Side-chain changes in a minibinder against a stramenopile UBC domain

The target was a UBC core domain-containing protein from Stramenopiles.

Target sequence: MMKAGAEVVIVPRNFKLLEELESAEKGHGDMSISYGLEQADDIFLTSWIGTILGPAGTTHDGRIYSLKIHCGENYPNAPPEVLFTSRINMSCVDQTNGRVNPRGLGVLASWQRTYGIEQVLVALRNEMASATNKRLPQHPEGSSF

Starting binder sequence: SPELEFSEEDEEEAERKERSGLRVLRAAERSGRLTAEVTDILIEQIREYFREVYEAARRRRRQ

Modelled complex:
Amino acid sequence: MMKAGAEVVIVPRNFKLLEELESAEKGHGDMSISYGLEQADDIFLTSWIGTILGPAGTTHDGRIYSLKIHCGENYPNAPPEVLFTSRINMSCVDQTNGRVNPRGLGVLASWQRTYGIEQVLVALRNEMASATNKRLPQHPEGSSF
Amino acid sequence: SPELEFSEEDEEEAERKERSGLRVLRAAERSGRLTAEVTDILIEQIREYFREVYEAARRRRRQ
Repeated sequence: MMKAGAEVVIVPRNFKLLEELESAEKGHGDMSISYGLEQADDIFLTSWIGTILGPAGTTHDGRIYSLKIHCGENYPNAPPEVLFTSRINMSCVDQTNGRVNPRGLGVLASWQRTYGIEQVLVALRNEMASATNKRLPQHPEGSSF
Repeated sequence: SPELEFSEEDEEEAERKERSGLRVLRAAERSGRLTAEVTDILIEQIREYFREVYEAARRRRRQ
């Protein structure tokens, strides 16, 4: 149960998501990720899509991965839910449905309300290059969950 | 010294933040990232939020 006064004092969810929409539009110096709203008529700014370019020197190299990112009602006090739609073999991703296990990615497991979509996508890309994941065999390019 | 840039609801800072939010919304509408209807709704939510901020600041000054 949220207090009305606490909502007024805390930066509202929508202001944070608007800042993220602006950051997504500007592009980031590292062109390896992008994100944006899935639909322009999404009043609650809830449903986002993202892409990650697989890092060089890994079995993910040269692949473009698509994701859905769901910023729920308690965002940013709670992390977003993240779902790969492109098939990817990596330790934090459920191989049956593409869901990112929040306990398997540090940014989600130790979530802070100052984090956002960019930090999640960057963390996922970095995880692709980890010793655990960088050489995992991958499904055929273009496969979907 | 009266250092208010982070913990005090500075009216000038709030005005700058409001303008920035409205600018972001207008840009998103122009680029098609938001529909005109959603943009209008979010503009009103921003204005209502900052109206409350300005009222709270006014009350603090009267005390």

All structures and binding outcomes described here were computed predictions, not measurements.

The first step was Val24→Phe, under which the predicted affinity fell steeply. Val24, in the binder's first helix, had rested against Leu18 and Glu22 of a target helix. With phenylalanine, the binder could not be placed reliably on the target, suggesting that the ring was too bulky for the space between the helices.

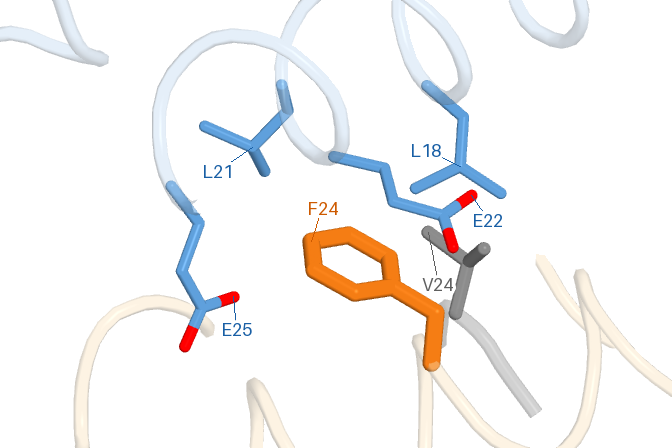
Val24→Phe near target Leu18, Leu21, Glu22 and Glu25, with the old side chain gray, the new one orange and target residues blue. These views use one predicted model apiece and draw its polar contacts as dashes; the description keeps to bonds found in a majority of the models.

With Leu42→Lys + Tyr49→Arg, the modelled hold on the target loosened greatly. Both positions lay in the binder's second helix, where Leu42 had grazed target Asn14, Ile43 and Leu45, and Tyr49 had leaned on target Val8. No dependable complex emerged. Positive charges beside these mostly nonpolar groups may have been costly, but the two mutations could not be judged separately.

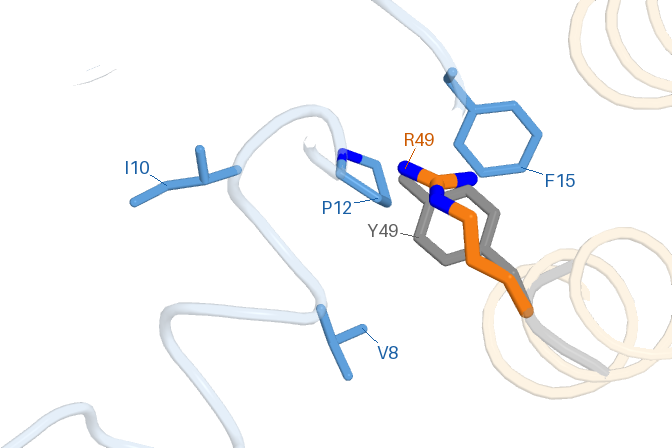
Tyr49→Arg, with the variant overlaid on the earlier pose, near target Val8, Ile10, Pro12 and Phe15.

Predicted binding after Val24→Ala + Gly32→Ser deteriorated sharply, and the binder's position became uncertain. Alanine offered less surface to target Leu18 and Glu22, while serine restricted the backbone at a loop glycine that had brushed target Ala40. Either could have been responsible.

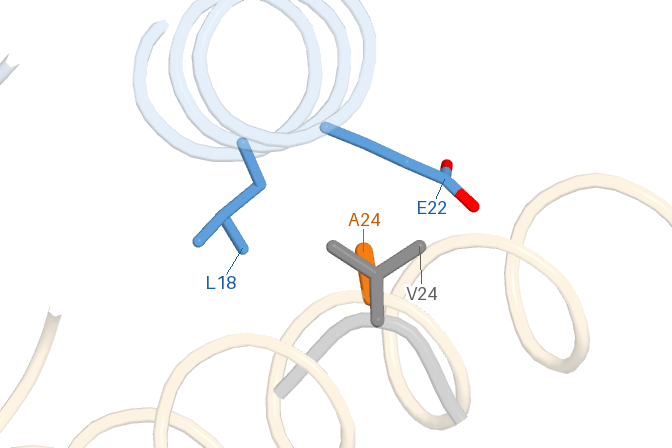
Val24→Ala near target Leu18 and Glu22.

The Arg33→Tyr variant was predicted to bind far less strongly. From the loop between the binder's helices, Arg33 had lain against target Leu21 and Glu25, donating a hydrogen bond to the backbone of the former and forming a salt bridge with the latter. Tyrosine lacked the charge and flexibility for this arrangement, which may explain why no convincing binding mode was found.

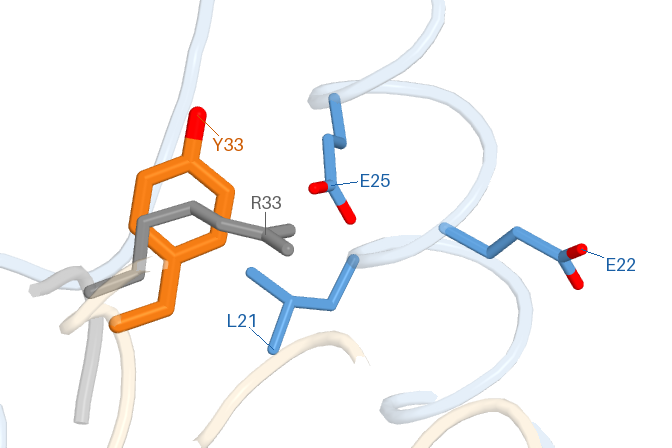
Arg33→Tyr near target Leu21, Glu22 and Glu25.

Under Glu12→Ala, the computed affinity declined. Neither residue at this position in the first helix touched the target consistently, so local contacts did not explain the result. Elsewhere, binder Arg23 lost its salt bridge with target Glu22, and binder Tyr49 left target Val8, pointing to an indirect effect.

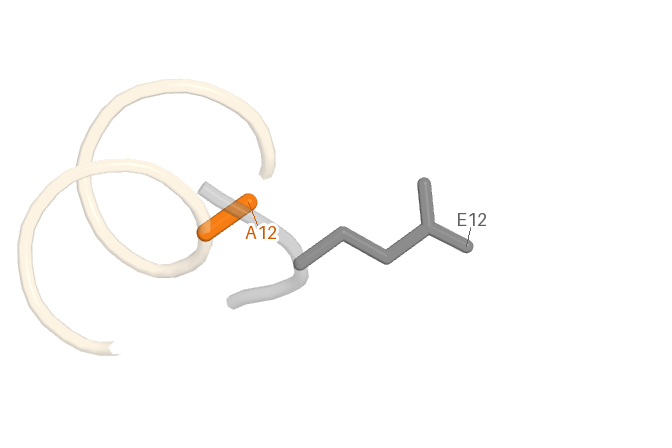
Glu12→Ala, with no target residue close enough to be drawn.

With Val24→Ile, the predicted hold tightened greatly. Isoleucine kept valine's contacts with target Leu18 and Glu22 and also reached Glu19, although binder Tyr49 parted from target Val8. One extra carbon apparently filled the space without the crowding suspected for phenylalanine. Even a charged residue such as glutamate has a hydrocarbon stem that a nonpolar neighbour can cover. This variant became the current lead, and later mutations were made on top of Ile24.

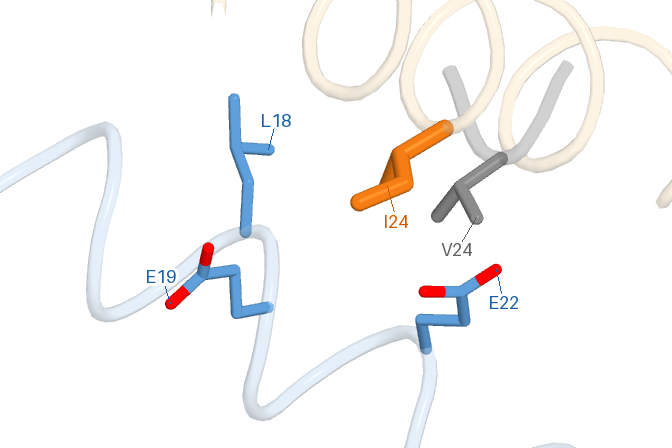
Val24→Ile near target Leu18, Glu19 and Glu22.

Modelled binding after Glu5→Leu remained comparable to that of the current lead. Position 5, in a strand near the binder's amino terminus, made no lasting target contact with either side chain. The added hydrophobic surface seemed to have nothing to bury itself against, and Glu5 was retained.

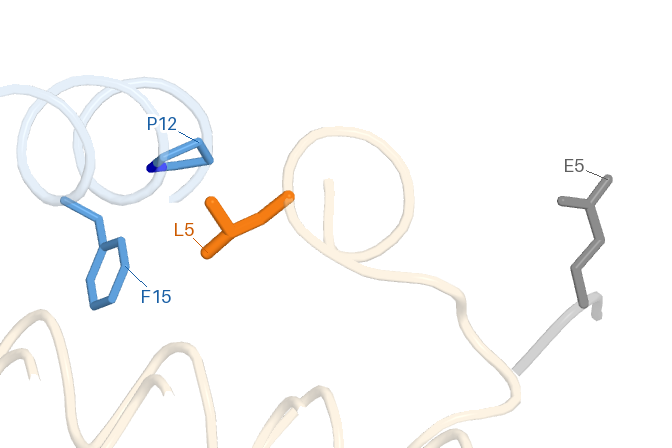
Glu5→Leu, with the earlier binder overlaid on the new pose, near target Pro12 and Phe15.

The Val38→Glu variant was expected to bind much less strongly. Val38, early in the binder's second helix, had nestled against Asp41 and Ile43 of a target loop. Glutamate would have brought a negative charge to a loop already carrying Asp41 and Asp42, while removing a nonpolar partner for Ile43. Consistent with this, the variant had no well-defined placement.

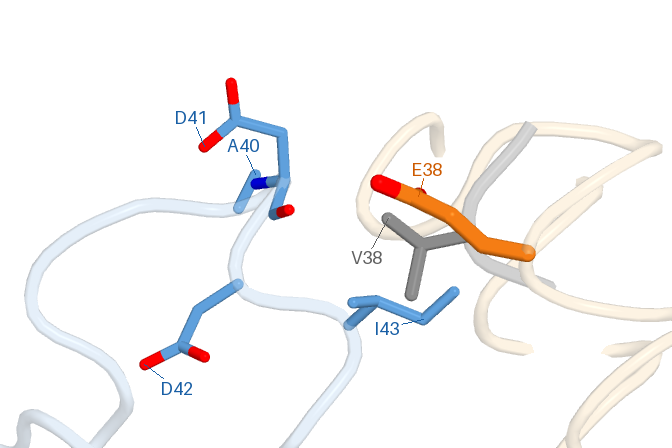
Val38→Glu near target Ala40, Asp41, Asp42 and Ile43.

Under Val38→Pro, the predicted affinity dropped markedly. Proline still met target Asp41 and Ile43, so the contacts alone did not account for the loss. Its ring constrains the backbone and differs in shape from a branched valine, and it may have fitted the same neighbours less well.

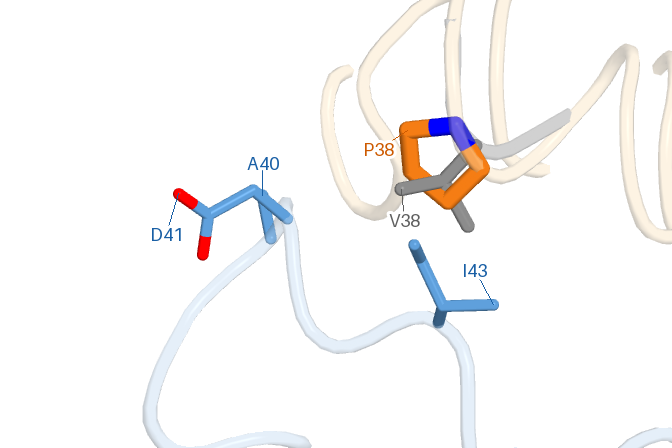
Val38→Pro, with the earlier binder overlaid on the new pose, near target Ala40, Asp41 and Ile43.

With Phe6→Lys, the computed hold was essentially unchanged. Phe6, in the binder's amino-terminal strand, had no persistent partner on the target, whereas lysine touched target Ala6. The new contact evidently added little, and the current lead kept its phenylalanine.

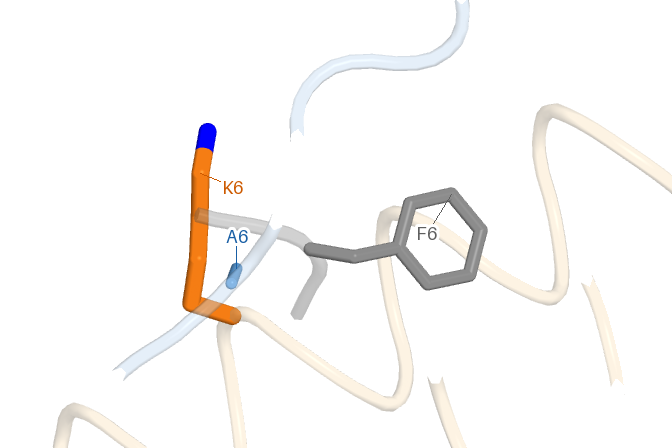
Phe6→Lys, with the earlier binder overlaid on the new pose, near target Ala6.

Predicted binding after Leu34→Ala deteriorated severely. Leu34, in the binder's connecting loop, had made a hydrophobic contact with target Leu21. With only a methyl group left there, the complex could not be modelled with confidence. The leucine probably helped to anchor the loop against the target.

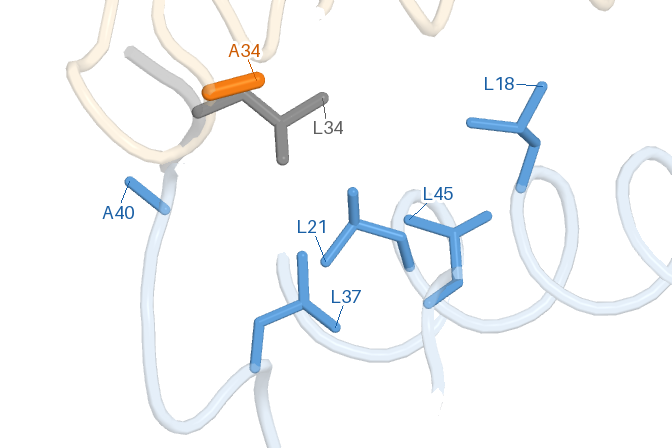
Leu34→Ala near target Leu18, Leu21, Leu37, Ala40 and Leu45.

The Thr35→Ile + Tyr49→Met variant was predicted to bind less strongly. Like threonine, isoleucine at loop position 35 touched target Ala40 and Asp41 and kept a main-chain hydrogen bond to Ala40. Methionine lay against target Pro12, as Tyr49 did in the current lead. The binder sat differently, but these preserved contacts gave no explanation for the loss and did not single out either mutation.

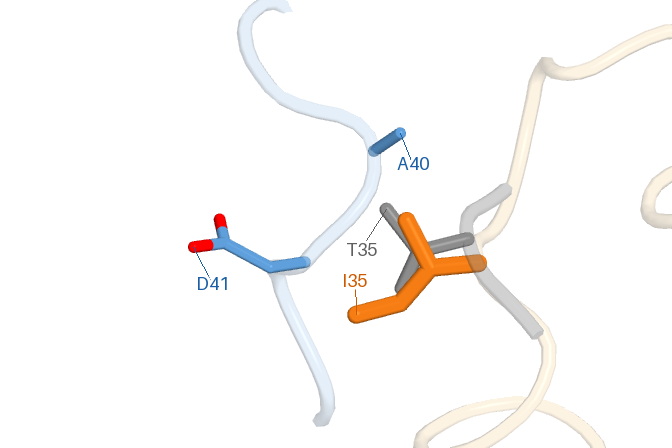
Thr35→Ile near target Ala40 and Asp41.

Under Ile46→Phe + Phe50→Met, the modelled affinity fell a long way. In the second helix, Ile46 had only skimmed target Phe15 and Leu18, and its replacement pressed against Phe15. Position 50 had no regular contact before or after. The binder moved, bringing its Tyr49 to target Phe15 and its Arg59 into a salt bridge with target Glu7. Meanwhile, its Lys17 left Phe15, and its Arg23 lost the salt bridge with Glu22. The new contacts apparently did not repay the rearrangement, whichever mutation caused it.

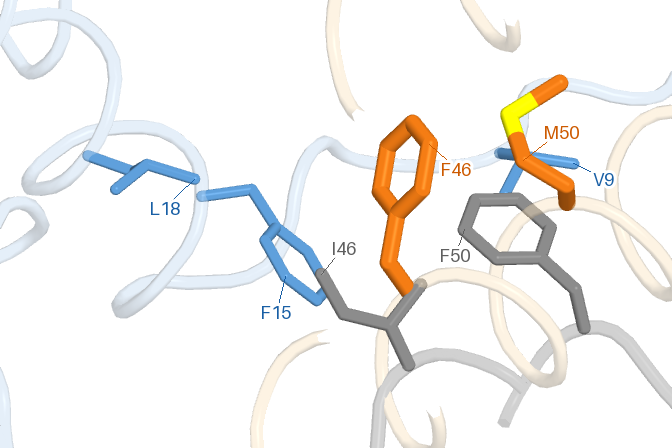
Ile46→Phe + Phe50→Met near target Val9, Phe15 and Leu18.

With Glu5→Gln, the expected hold stayed about the same. Neither the acid nor its neutral amide engaged the target consistently. As with leucine, removing this charge seemed to matter little in this design, and the mutation was not kept.

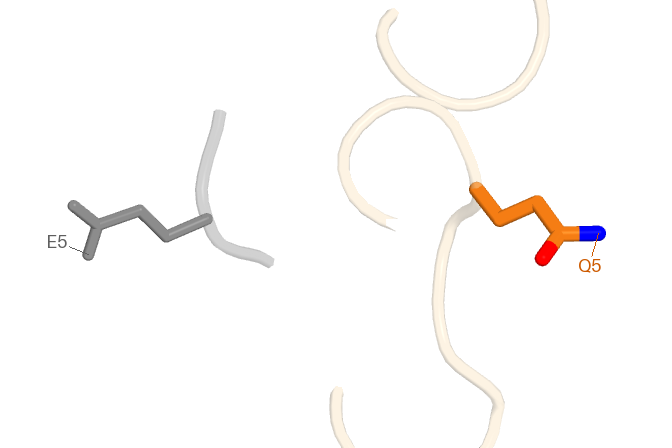
Glu5→Gln, with the earlier binder overlaid on the new pose and no target residue close enough to be drawn.

Predicted binding after Gln45→Glu + Tyr49→Phe improved. In the second helix, Gln45 had hardly reached target Asn14, whereas glutamate formed a hydrogen bond with it. Phe49 kept the contact with target Pro12 and added one with Val9, as the binder settled into a different position. A carboxylate is a good acceptor for an asparagine amide, and a ring without a hydroxyl suits nonpolar neighbours, so either mutation or both may have helped. The variant became the current lead, carrying Ile24, Glu45 and Phe49.

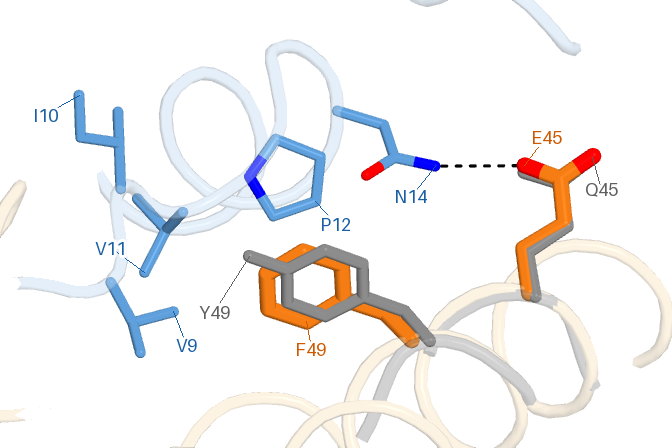
Gln45→Glu + Tyr49→Phe near target Val9, Ile10, Val11, Pro12 and Asn14.

The Arg33→Ala variant was computed to bind less strongly than this new lead. Alanine touched target Leu21 but could supply neither the hydrogen bond to its backbone nor the salt bridge with target Glu25. Binder Ser31 formed a hydrogen bond to Glu25, apparently an incomplete substitute. Since tyrosine had also lowered predicted binding, arginine's polar interactions seemed to matter here.

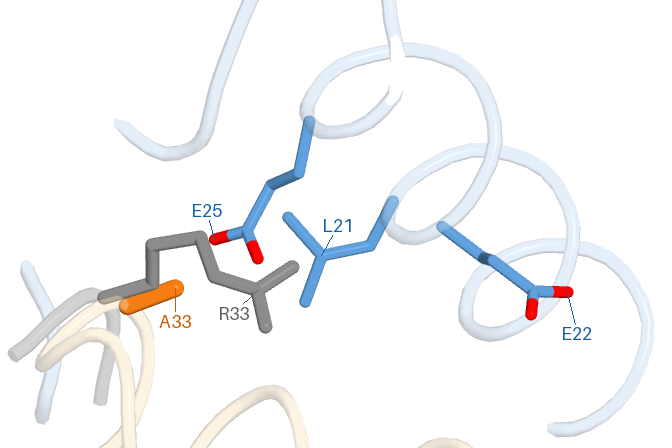
Arg33→Ala near target Leu21, Glu22 and Glu25.

Under Glu5→Asp, the predicted affinity moved downward. In the current lead, binder Glu5 now lay against target Val8. Aspartate, one methylene shorter, scarcely reached it, and the binder repositioned. Length may therefore have mattered once this contact existed. The tolerated leucine and glutamine had been tested in the previous lead, which lacked it.

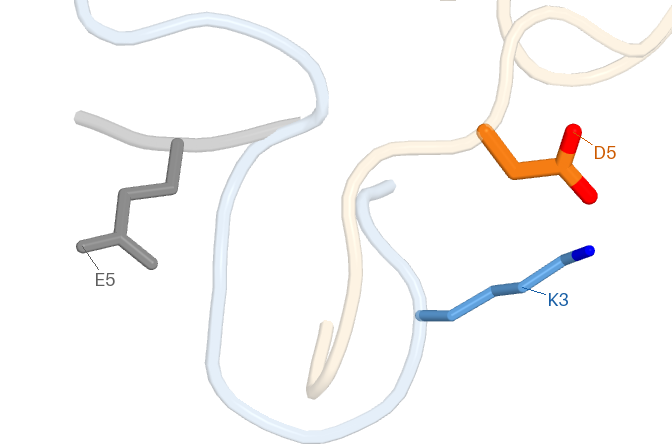
Glu5→Asp, with the earlier binder overlaid on the new pose, near target Lys3.

With Phe49→Tyr + Ala56→Val, the modelled hold loosened. Tyrosine stayed against target Pro12 and made a hydrogen bond to the backbone of target Ile10, but the Val9 contact disappeared and the binder's placement changed. Position 56, farther along the second helix, stayed clear of the target. The result suggested that nonpolar contact at position 49 was worth more than the hydrogen bond, although an indirect effect of Val56 could not be excluded.

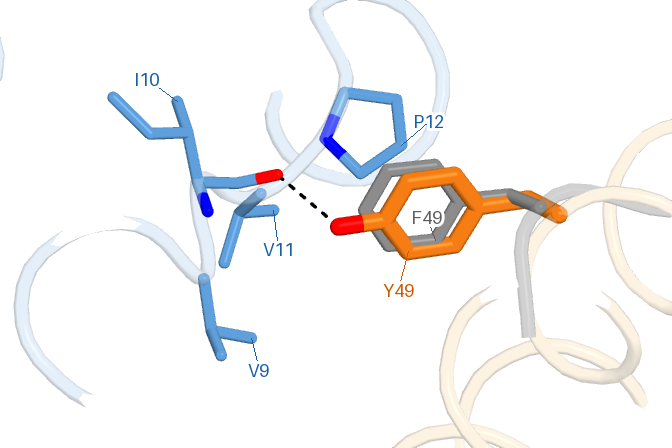
Phe49→Tyr near target Val9, Ile10, Val11 and Pro12.

Predicted binding after Val38→Ala deteriorated. Alanine still touched target Asp41 but no longer reached Ile43, and binder Leu42 lost its contact with target Leu45. Together with the glutamate and proline results, this suggested that the site needed valine's size and shape as well as its nonpolar character.

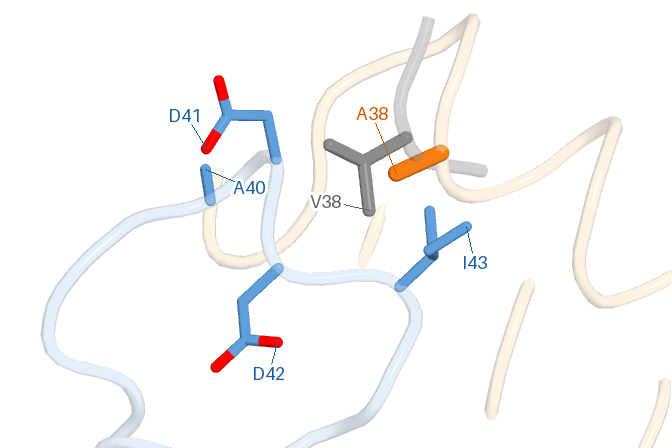
Val38→Ala near target Ala40, Asp41, Asp42 and Ile43.

The best design overall was thus Val24→Ile + Gln45→Glu + Tyr49→Phe. It was predicted to bind far more strongly than the starting binder, with a confidently modelled interface.

Final binder sequence: SPELEFSEEDEEEAERKERSGLRILRAAERSGRLTAEVTDILIEEIREFFREVYEAARRRRRQ

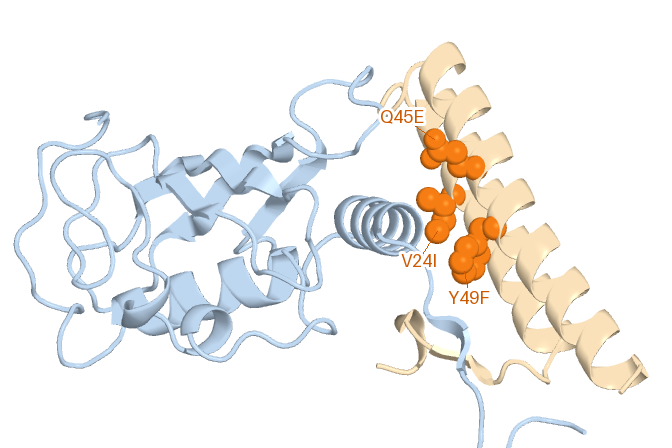
The whole final complex, with the target pale blue, the binder pale orange and side chains that differ from the start shown as orange spheres.

Against the target's helix, the predictions favored a medium-sized, branched nonpolar residue at binder position 24, where isoleucine covered Leu18, Glu19 and Glu22. They also favored arginine at 33 for target Glu25 and the Leu21 backbone, and leucine at 34 for the Leu21 side chain. Binder Arg23 and Leu25, never varied, completed this patch by meeting Glu22 and Leu18, respectively.

At the target's loop, valine was preferred at binder position 38, against Asp41 and Ile43. It was flanked by the main-chain hydrogen bond from binder Thr35 to Ala40 and by binder Ile41 and Leu42 against Ile43 and Leu45. Farther along the second helix, the predictions favored the pairing of Glu45, an acceptor for target Asn14, with Phe49, a nonpolar ring for target Val9 and Pro12. Binder Ile46 and Phe50 covered target Phe15.

In the final model, the binder's amino-terminal segment also ran alongside the target, with main-chain hydrogen bonds from its Leu4, Phe6 and Glu8 to target Val11, Val9 and Glu7, respectively. In that arrangement, glutamate was preferred to the shorter aspartate at position 5.

The predictions disfavored an aromatic ring at 24, tyrosine or alanine at 33, a shortened side chain at 34, and glutamate, proline or alanine at 38. They also disfavored alanine at 12, despite its lack of direct contact, and, as pairs, positive charges at 42 and 49 and the replacement of Ile46 and Phe50. Overall, they favored small adjustments in fit that left the binder's existing hydrophobic contacts and salt bridges intact.